# Fitting a minibinder to a bacterial sulfurtransferase

The surface in question is a mostly helical patch on a sulfurtransferase from a Flammeovirgaceae bacterium, where hydrophobic side chains lie among polar and charged ones. The binder is a helical miniprotein of 67 residues. Every structure and effect described here is predicted, and none comes from a binding measurement.

Target sequence: MKEIQDLIKSGSIIIDVRSNEEFREGHVSSSVNIPLNEVVNRIDEFKSIEQPFLLCCLSGHRSEQASEYLQSMNIECVNAGGWQQLQSWLSDHSD

Starting binder: MREILREAIEFGRRVKENGGDLSEEEILTKVQLYIAIKLHKNGVKDDEELKRKVKELLEIVKKFLNQ

Modelled complex:
Amino acid sequence: MKEIQDLIKSGSIIIDVRSNEEFREGHVSSSVNIPLNEVVNRIDEFKSIEQPFLLCCLSGHRSEQASEYLQSMNIECVNAGGWQQLQSWLSDHSD
Amino acid sequence: MREILREAIEFGRRVKENGGDLSEEEILTKVQLYIAIKLHKNGVKDDEELKRKVKELLEIVKKFLNQ
């Protein structure tokens, strides 16, 4: 969580890999939604996002899968786990 | 390419057998990511070529998994 805090403070982008429907129902307000099943087809977008960036999902499993793939493509990114836990942390540490 | 296809079919069957409650979409997403990693490691570095080949192989795997 400390590494994730540092990345957020430096302006790193947060990518939520849940479905569009899940994202509409609630998400980290600064995050961008790219569903897991679209990641392969949208790899060029990930290459143009400033690295490193953060990945999140519901429980961390989908964002782990996304990070493994993107890292295999030499894209620097970090699995930030569940979006609600991340959002709670951000709320608690907003100064 | 044929080796990657064979491996992807075997991977998909294992995911389906071990996945319990996974939907078809969830299984195919795992296979898609597997194929993409394997193709990239085997020299498919162009993004558009990678996308095209992943789509082609995934459709074949889907047919084998639905038998």

Each mutant is built on the best design so far and compared with it. Changes always refer to the binder, and the target's residues are marked as such. The starting design has no reliable modelled position on the target.

## Binder helices 2 and 3

The first mutant, E25K + V54S, is predicted to destabilize the complex. It reverses a charge on helix 2 and makes a hydrophobic position on helix 3 polar. Neither version docks reliably, so contacts cannot explain the result.

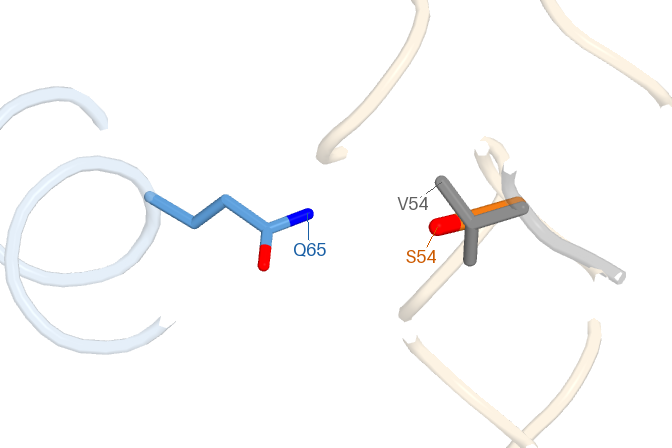
V54S near target Q65, with the old binder laid onto the new pose; in close-ups the old side chain is gray, the new one orange and target residues blue. These views use one predicted model apiece and draw its polar contacts as dashes; some don't hold up in repeat predictions, and the text doesn't count them.

With Q32K + A36L, the modelled interaction gets weaker. Helix 2 gains a positive charge and a larger hydrophobic side chain, but the binder's placement remains uncertain.

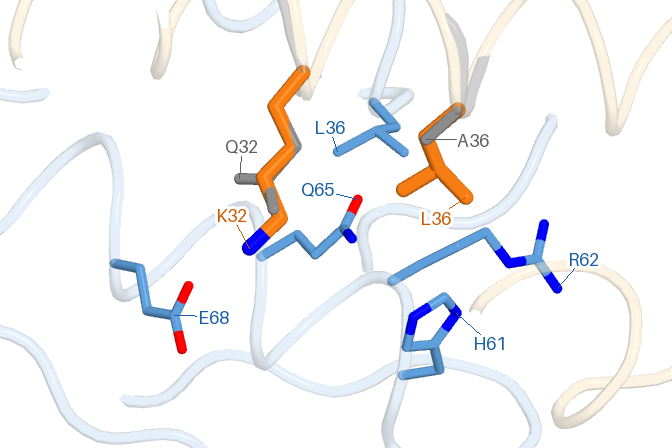
Q32K + A36L near target L36, R62, Q65 and E68, with the old binder laid onto the new pose.

L33W + H40Y + K51Y is predicted to destabilize the complex. Large aromatic rings can bury a lot of surface when they have somewhere to fit, yet these produce no well-defined interface.

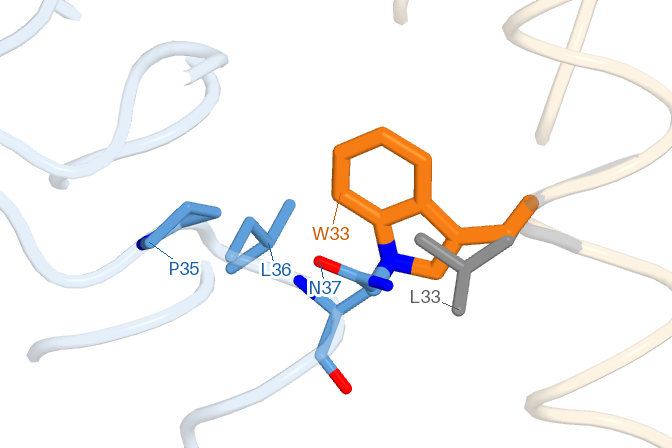
L33W near target P35, L36 and N37, with the old binder laid onto the new pose.

E25D + H40Y also weakens the modelled interaction. Shortening the acid and enlarging the ring, both on helix 2, leaves the binder without dependable contacts.

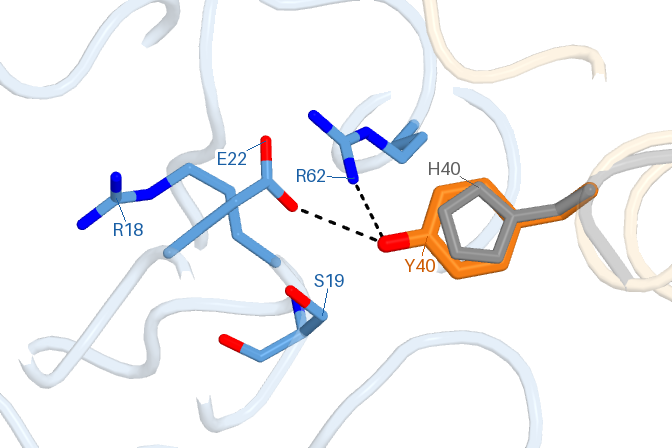
H40Y near target R18, S19, E22 and R62, with the old binder laid onto the new pose.

On helix 3, D47N + L50F is predicted to make the complex less stable. One change removes a negative charge and the other adds a ring. With the docking unresolved, neither can be singled out.

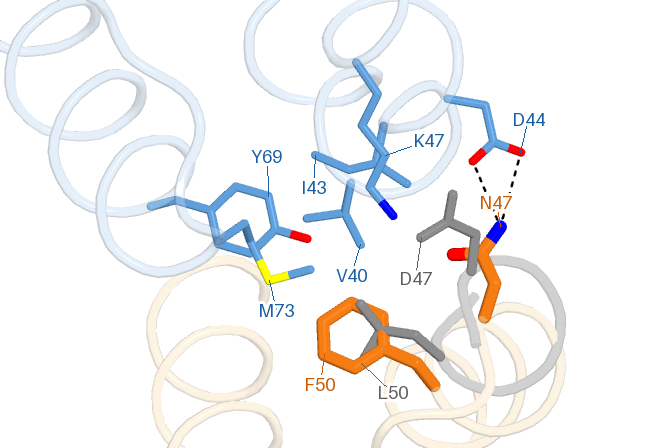
D47N + L50F with target V40, I43, D44, K47, Y69 and M73.

For T29S + Q32A + L50W, the modelled interaction is weaker. Two side chains on helix 2 shrink and one on helix 3 grows, again with no trustworthy placement to interpret. The starting sequence remains the best design so far.

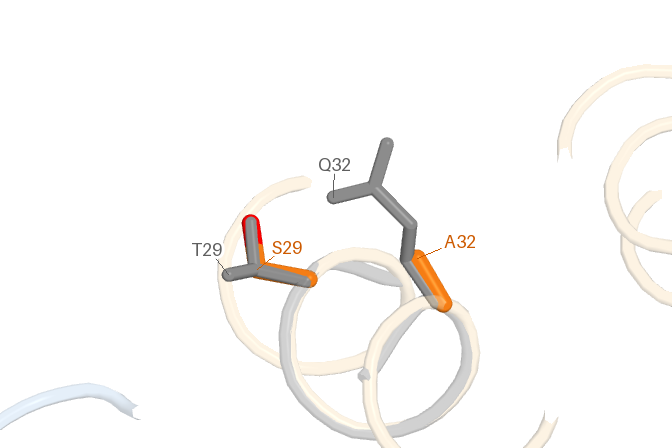
T29S + Q32A, with the old binder laid onto the new pose and no target residue close enough to draw.

A36G + I37K is predicted to stabilize the complex greatly. The binder now takes up a defined position, with G36 just brushing target Y69. K37 lies against target Y69 and S72 and forms a salt bridge with target E68.

Lysine suits such a spot because its carbon chain can cover a ring while its charged tip reaches an acid. Glycine usually costs a helix some stability, but here it may let the two proteins approach more closely. The credit cannot be divided, and both changes are carried forward.

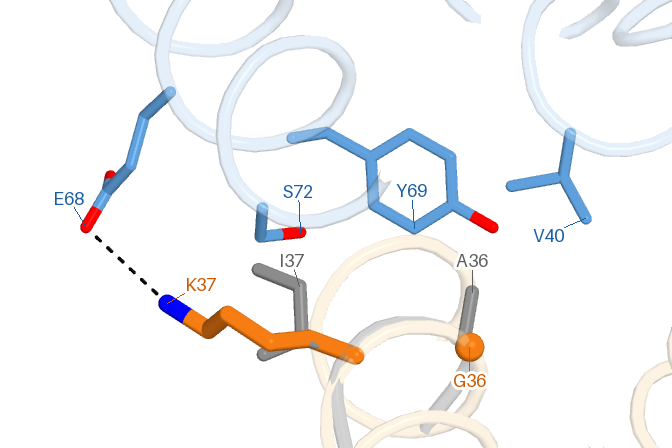
A36G + I37K with target V40, E68, Y69 and S72.

L50Y strengthens the modelled interaction. On helix 3, the leucine touched only target M73. The tyrosine reaches target V40, I43 and M73 and forms a hydrogen bond with target Y69. Its ring and hydroxyl appear to match a hydrophobic patch with a polar partner alongside. Although binder D47 loses its contact with target I43, this single change is a net gain and is kept.

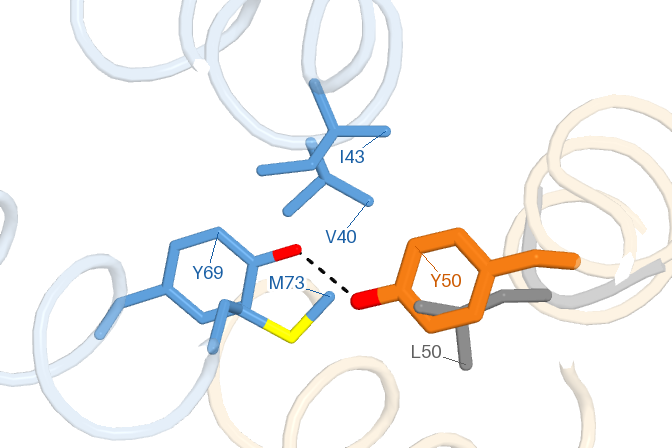
L50Y with target V40, I43, Y69 and M73.

## Around target V40 and M73

N18E + Q32H + H40F is predicted to destabilize the complex severely. Before the changes, binder Q32 rested on target V40 and binder H40 on target M73, while N18, on helix 1, had no consistent contact. The mutant can no longer be placed reliably, which hides the role of each change.

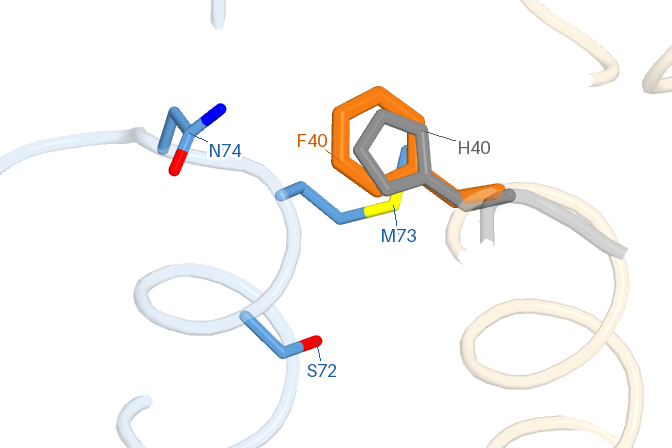
H40F with target S72, M73 and N74.

With Q32H + H40F alone, the modelled interaction gets much weaker too. This mutant does keep a defined position, which suggests that N18E contributed to losing it. H32 stays on target V40 and adds a hydrogen bond to target N41, and F40 touches target S72 as well as M73. These contacts do not explain the loss, so extra contacts are no guarantee of a better design.

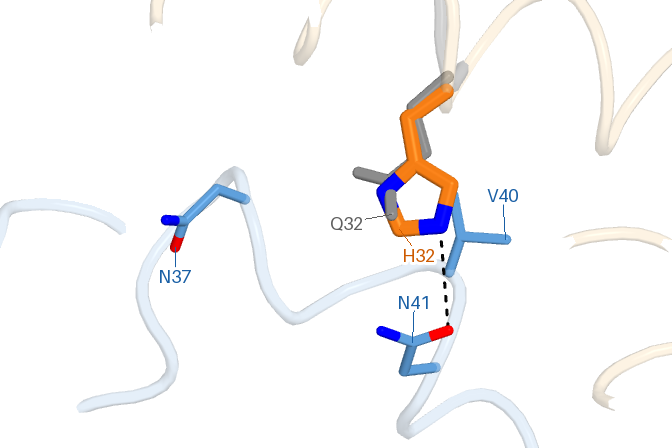
Q32H with target N37, V40 and N41.

Q32H + V54A is predicted to stabilize the complex. H32 lies on target V40 as the glutamine did, while the smaller A54 on helix 3 now only grazes that same valine. Binder E48 comes close to target D44, normally an unfavorable pairing of like charges. Trimming position 54 may make room for the histidine ring, though neither change is tested alone. Both join the best design so far.

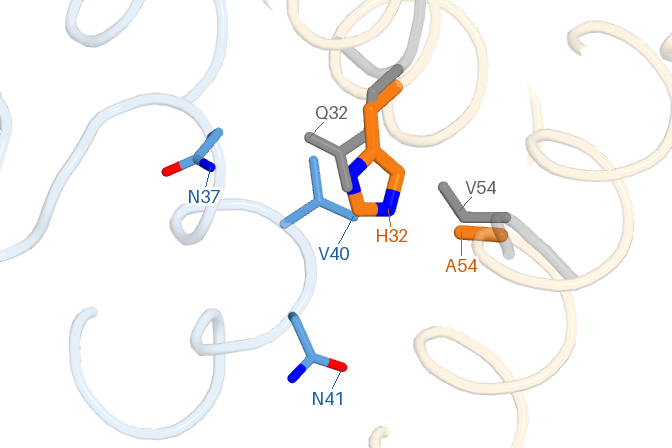
Q32H + V54A with target N37, V40 and N41.

## The polar rim and the hydrophobic centre

D47E + K51G makes the modelled interaction far weaker. Binder D47 formed a salt bridge with target K47, and binder K51 formed one with target D44 while lying across target N41 and I43. Glutamate keeps the charge but alters its reach, and glycine removes the lysine side chain altogether. The docking becomes uncertain, plausibly because this matched pair of charges is disrupted.

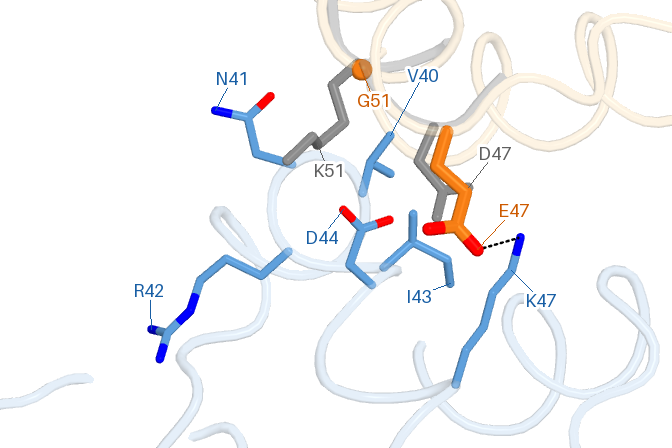
D47E + K51G with target N41, I43, D44 and K47.

K30Y + L33K is predicted to cause a large loss of stability in the complex. On helix 2, K30 donated a hydrogen bond to target Q65, and L33 nestled against target L36 and Y69. The mutant has no dependable position. Putting a charge into that hydrophobic contact is a likely cost, though replacing K30 may matter too.

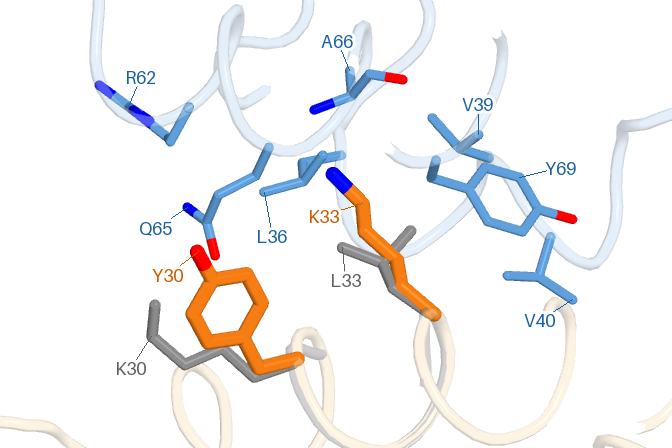
K30Y + L33K near target L36, Q65 and Y69, with the mutant laid onto the earlier design's pose.

H32N on its own sharply weakens the modelled interaction. The histidine covered target V40, and with asparagine the binder's placement becomes unreliable. Glutamine also reached this valine in earlier designs, so a ring is not essential for the contact. Asparagine may be too short, and it is also less suited to a helix.

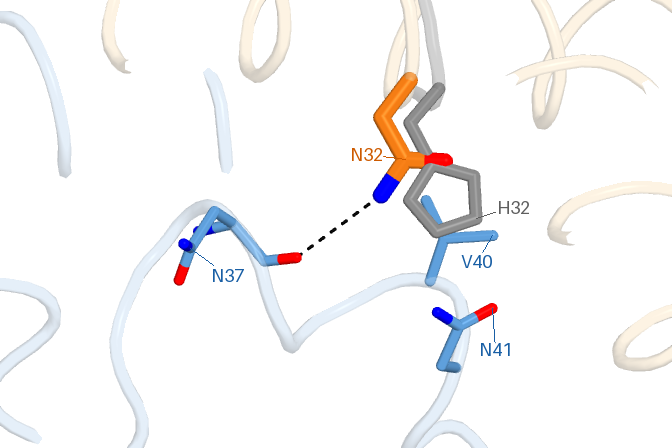
H32N with target N37, V40 and N41.

G36R + D47M + K51R is predicted to destabilize the complex strongly, and no clear binding position survives. G36 sat very near target V40, Y69 and M73, where an arginine probably finds little room. Methionine cannot replace the salt bridge from binder D47 to target K47. Arginine at 51 retains the positive charge, but its own effect is obscured by the other changes.

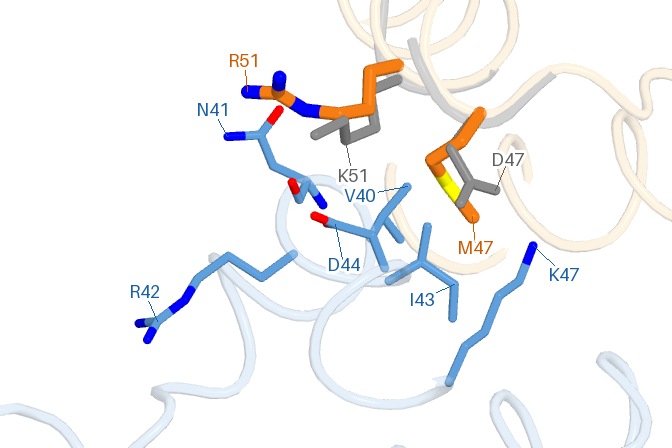
D47M + K51R near target I43, D44 and K47, with the mutant laid onto the earlier design's pose.

## The target helix carrying Y69 and S72

With K37R + D47S, the modelled interaction gets much weaker. The binder stays docked, and R37 lies on target Y69 and S72 just as the lysine did. At position 47, the contact and salt bridge with target K47 give way to a hydrogen bond with target D44. Losing that charge pair is the more visible explanation, although the arginine may also contribute.

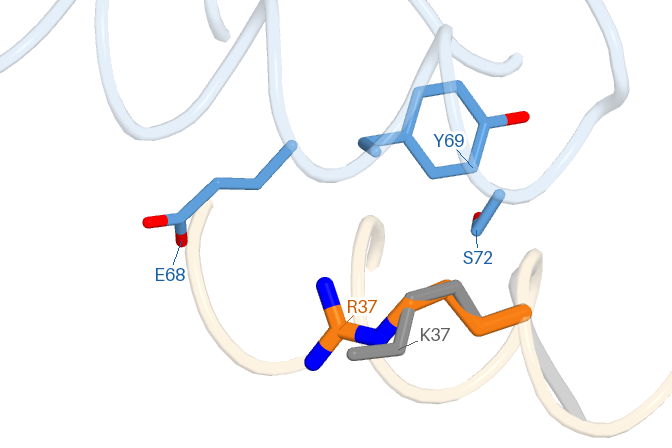
K37R with target E68, Y69 and S72.

K30G + G36K + Y50F is predicted to leave the complex far less stable. It removes the groups through which binder K30 hydrogen bonded to target Q65 and binder Y50 to target Y69. It also places a long, charged side chain at the close approach of position 36. Any of these could account for the docking becoming uncertain.

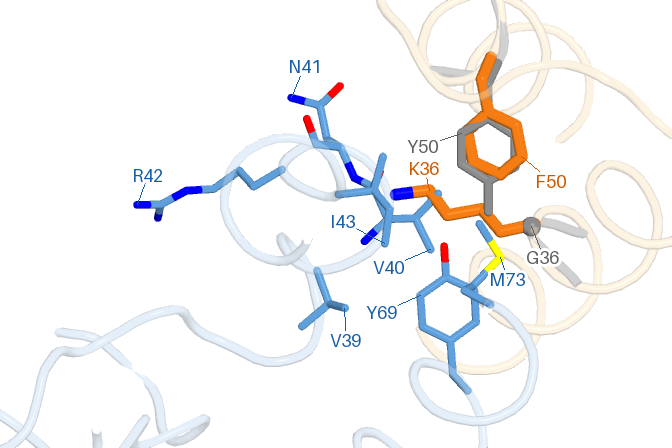
G36K + Y50F near target V40, I43, Y69 and M73, with the mutant laid onto the earlier design's pose.

H40F + V61T + F64A is predicted to stabilize the complex. Where H40 touched only target M73, F40 spreads over target S72, M73 and N74, and its nonpolar ring is a natural partner for methionine. Binder E48 also no longer sits close to target D44. Positions 61 and 64, on helix 3, make no lasting target contact before or after, so any effect of theirs is presumably indirect.

All three changes are kept. H32 and F40 fared badly together earlier, when the binder still had V54, V61 and F64. Their value therefore seems to depend on the rest of the binder.

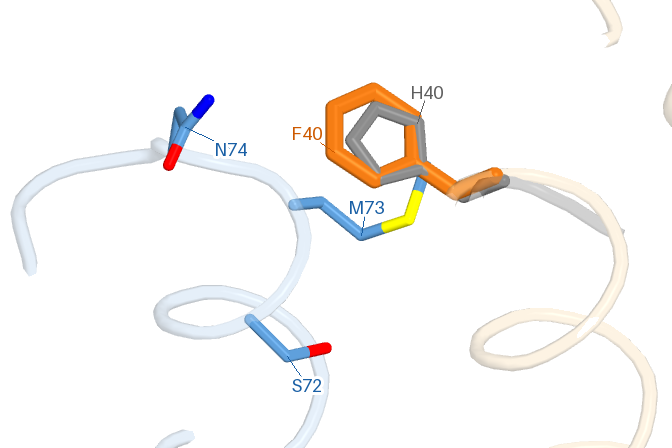
H40F with target S72, M73 and N74.

For L33K + G36N, the modelled interaction becomes far weaker, and the binder loses its defined position. L33 lay against target L36 and Y69, while G36 skimmed target Y69 and M73. Both changes push polar groups toward a largely hydrophobic surface, which probably carries a cost in lost hydration and crowding.

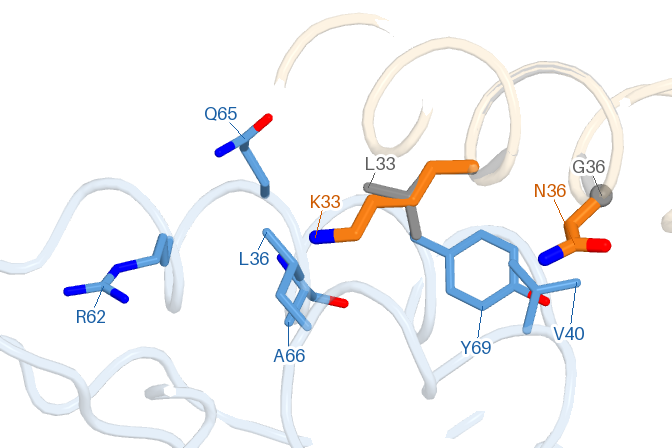
L33K + G36N near target L36, V40 and Y69, with the mutant laid onto the earlier design's pose.

## What this surface asks of a binder

The best design overall carries Q32H + A36G + I37K + H40F + L50Y + V54A + V61T + F64A. Its interface is modelled with confidence, and its predicted interaction is far stronger than that of the starting design.

Final binder: MREILREAIEFGRRVKENGGDLSEEEILTKVHLYIGKKLFKNGVKDDEEYKRKAKELLEITKKALNQ

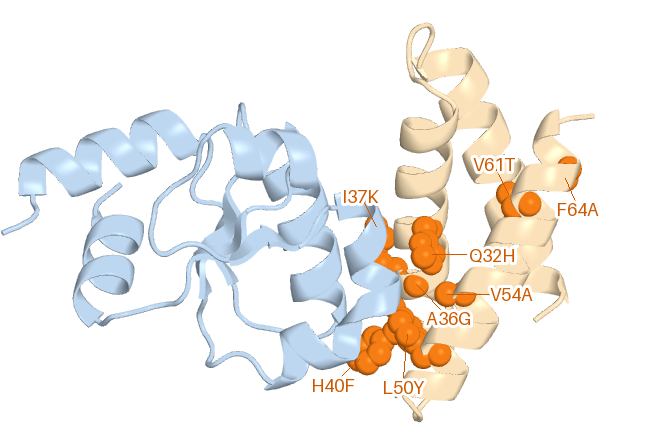
The final complex, with the target pale blue, the binder pale orange and side chains that differ from the start as orange spheres.

The predictions favor covering target L36, V40, I43, Y69 and M73 with well-fitted side chains from binder helices 2 and 3. The clearest evidence comes from single changes: tyrosine over leucine at 50, where it adds both packing and a hydrogen bond, and histidine over asparagine at 32. With less direct support, they favor leucine at 33, lysine at 37 and, alongside the changes on helix 3, phenylalanine at 40. Glycine at 36 and alanine at 54 appear to leave useful room.

At the rim, the predictions favor complementary charges, with binder D47 facing target K47 and binder K51 facing target D44. Binder E25 and K30 supply hydrogen bonds to target N37 and Q65, respectively, and binder T29 rests on target L36 and N37.

They argue against larger side chains at 36, a charge at 33 and disturbing the charge pairs at 47 and 51, bearing in mind that each of these was only tried together with other changes.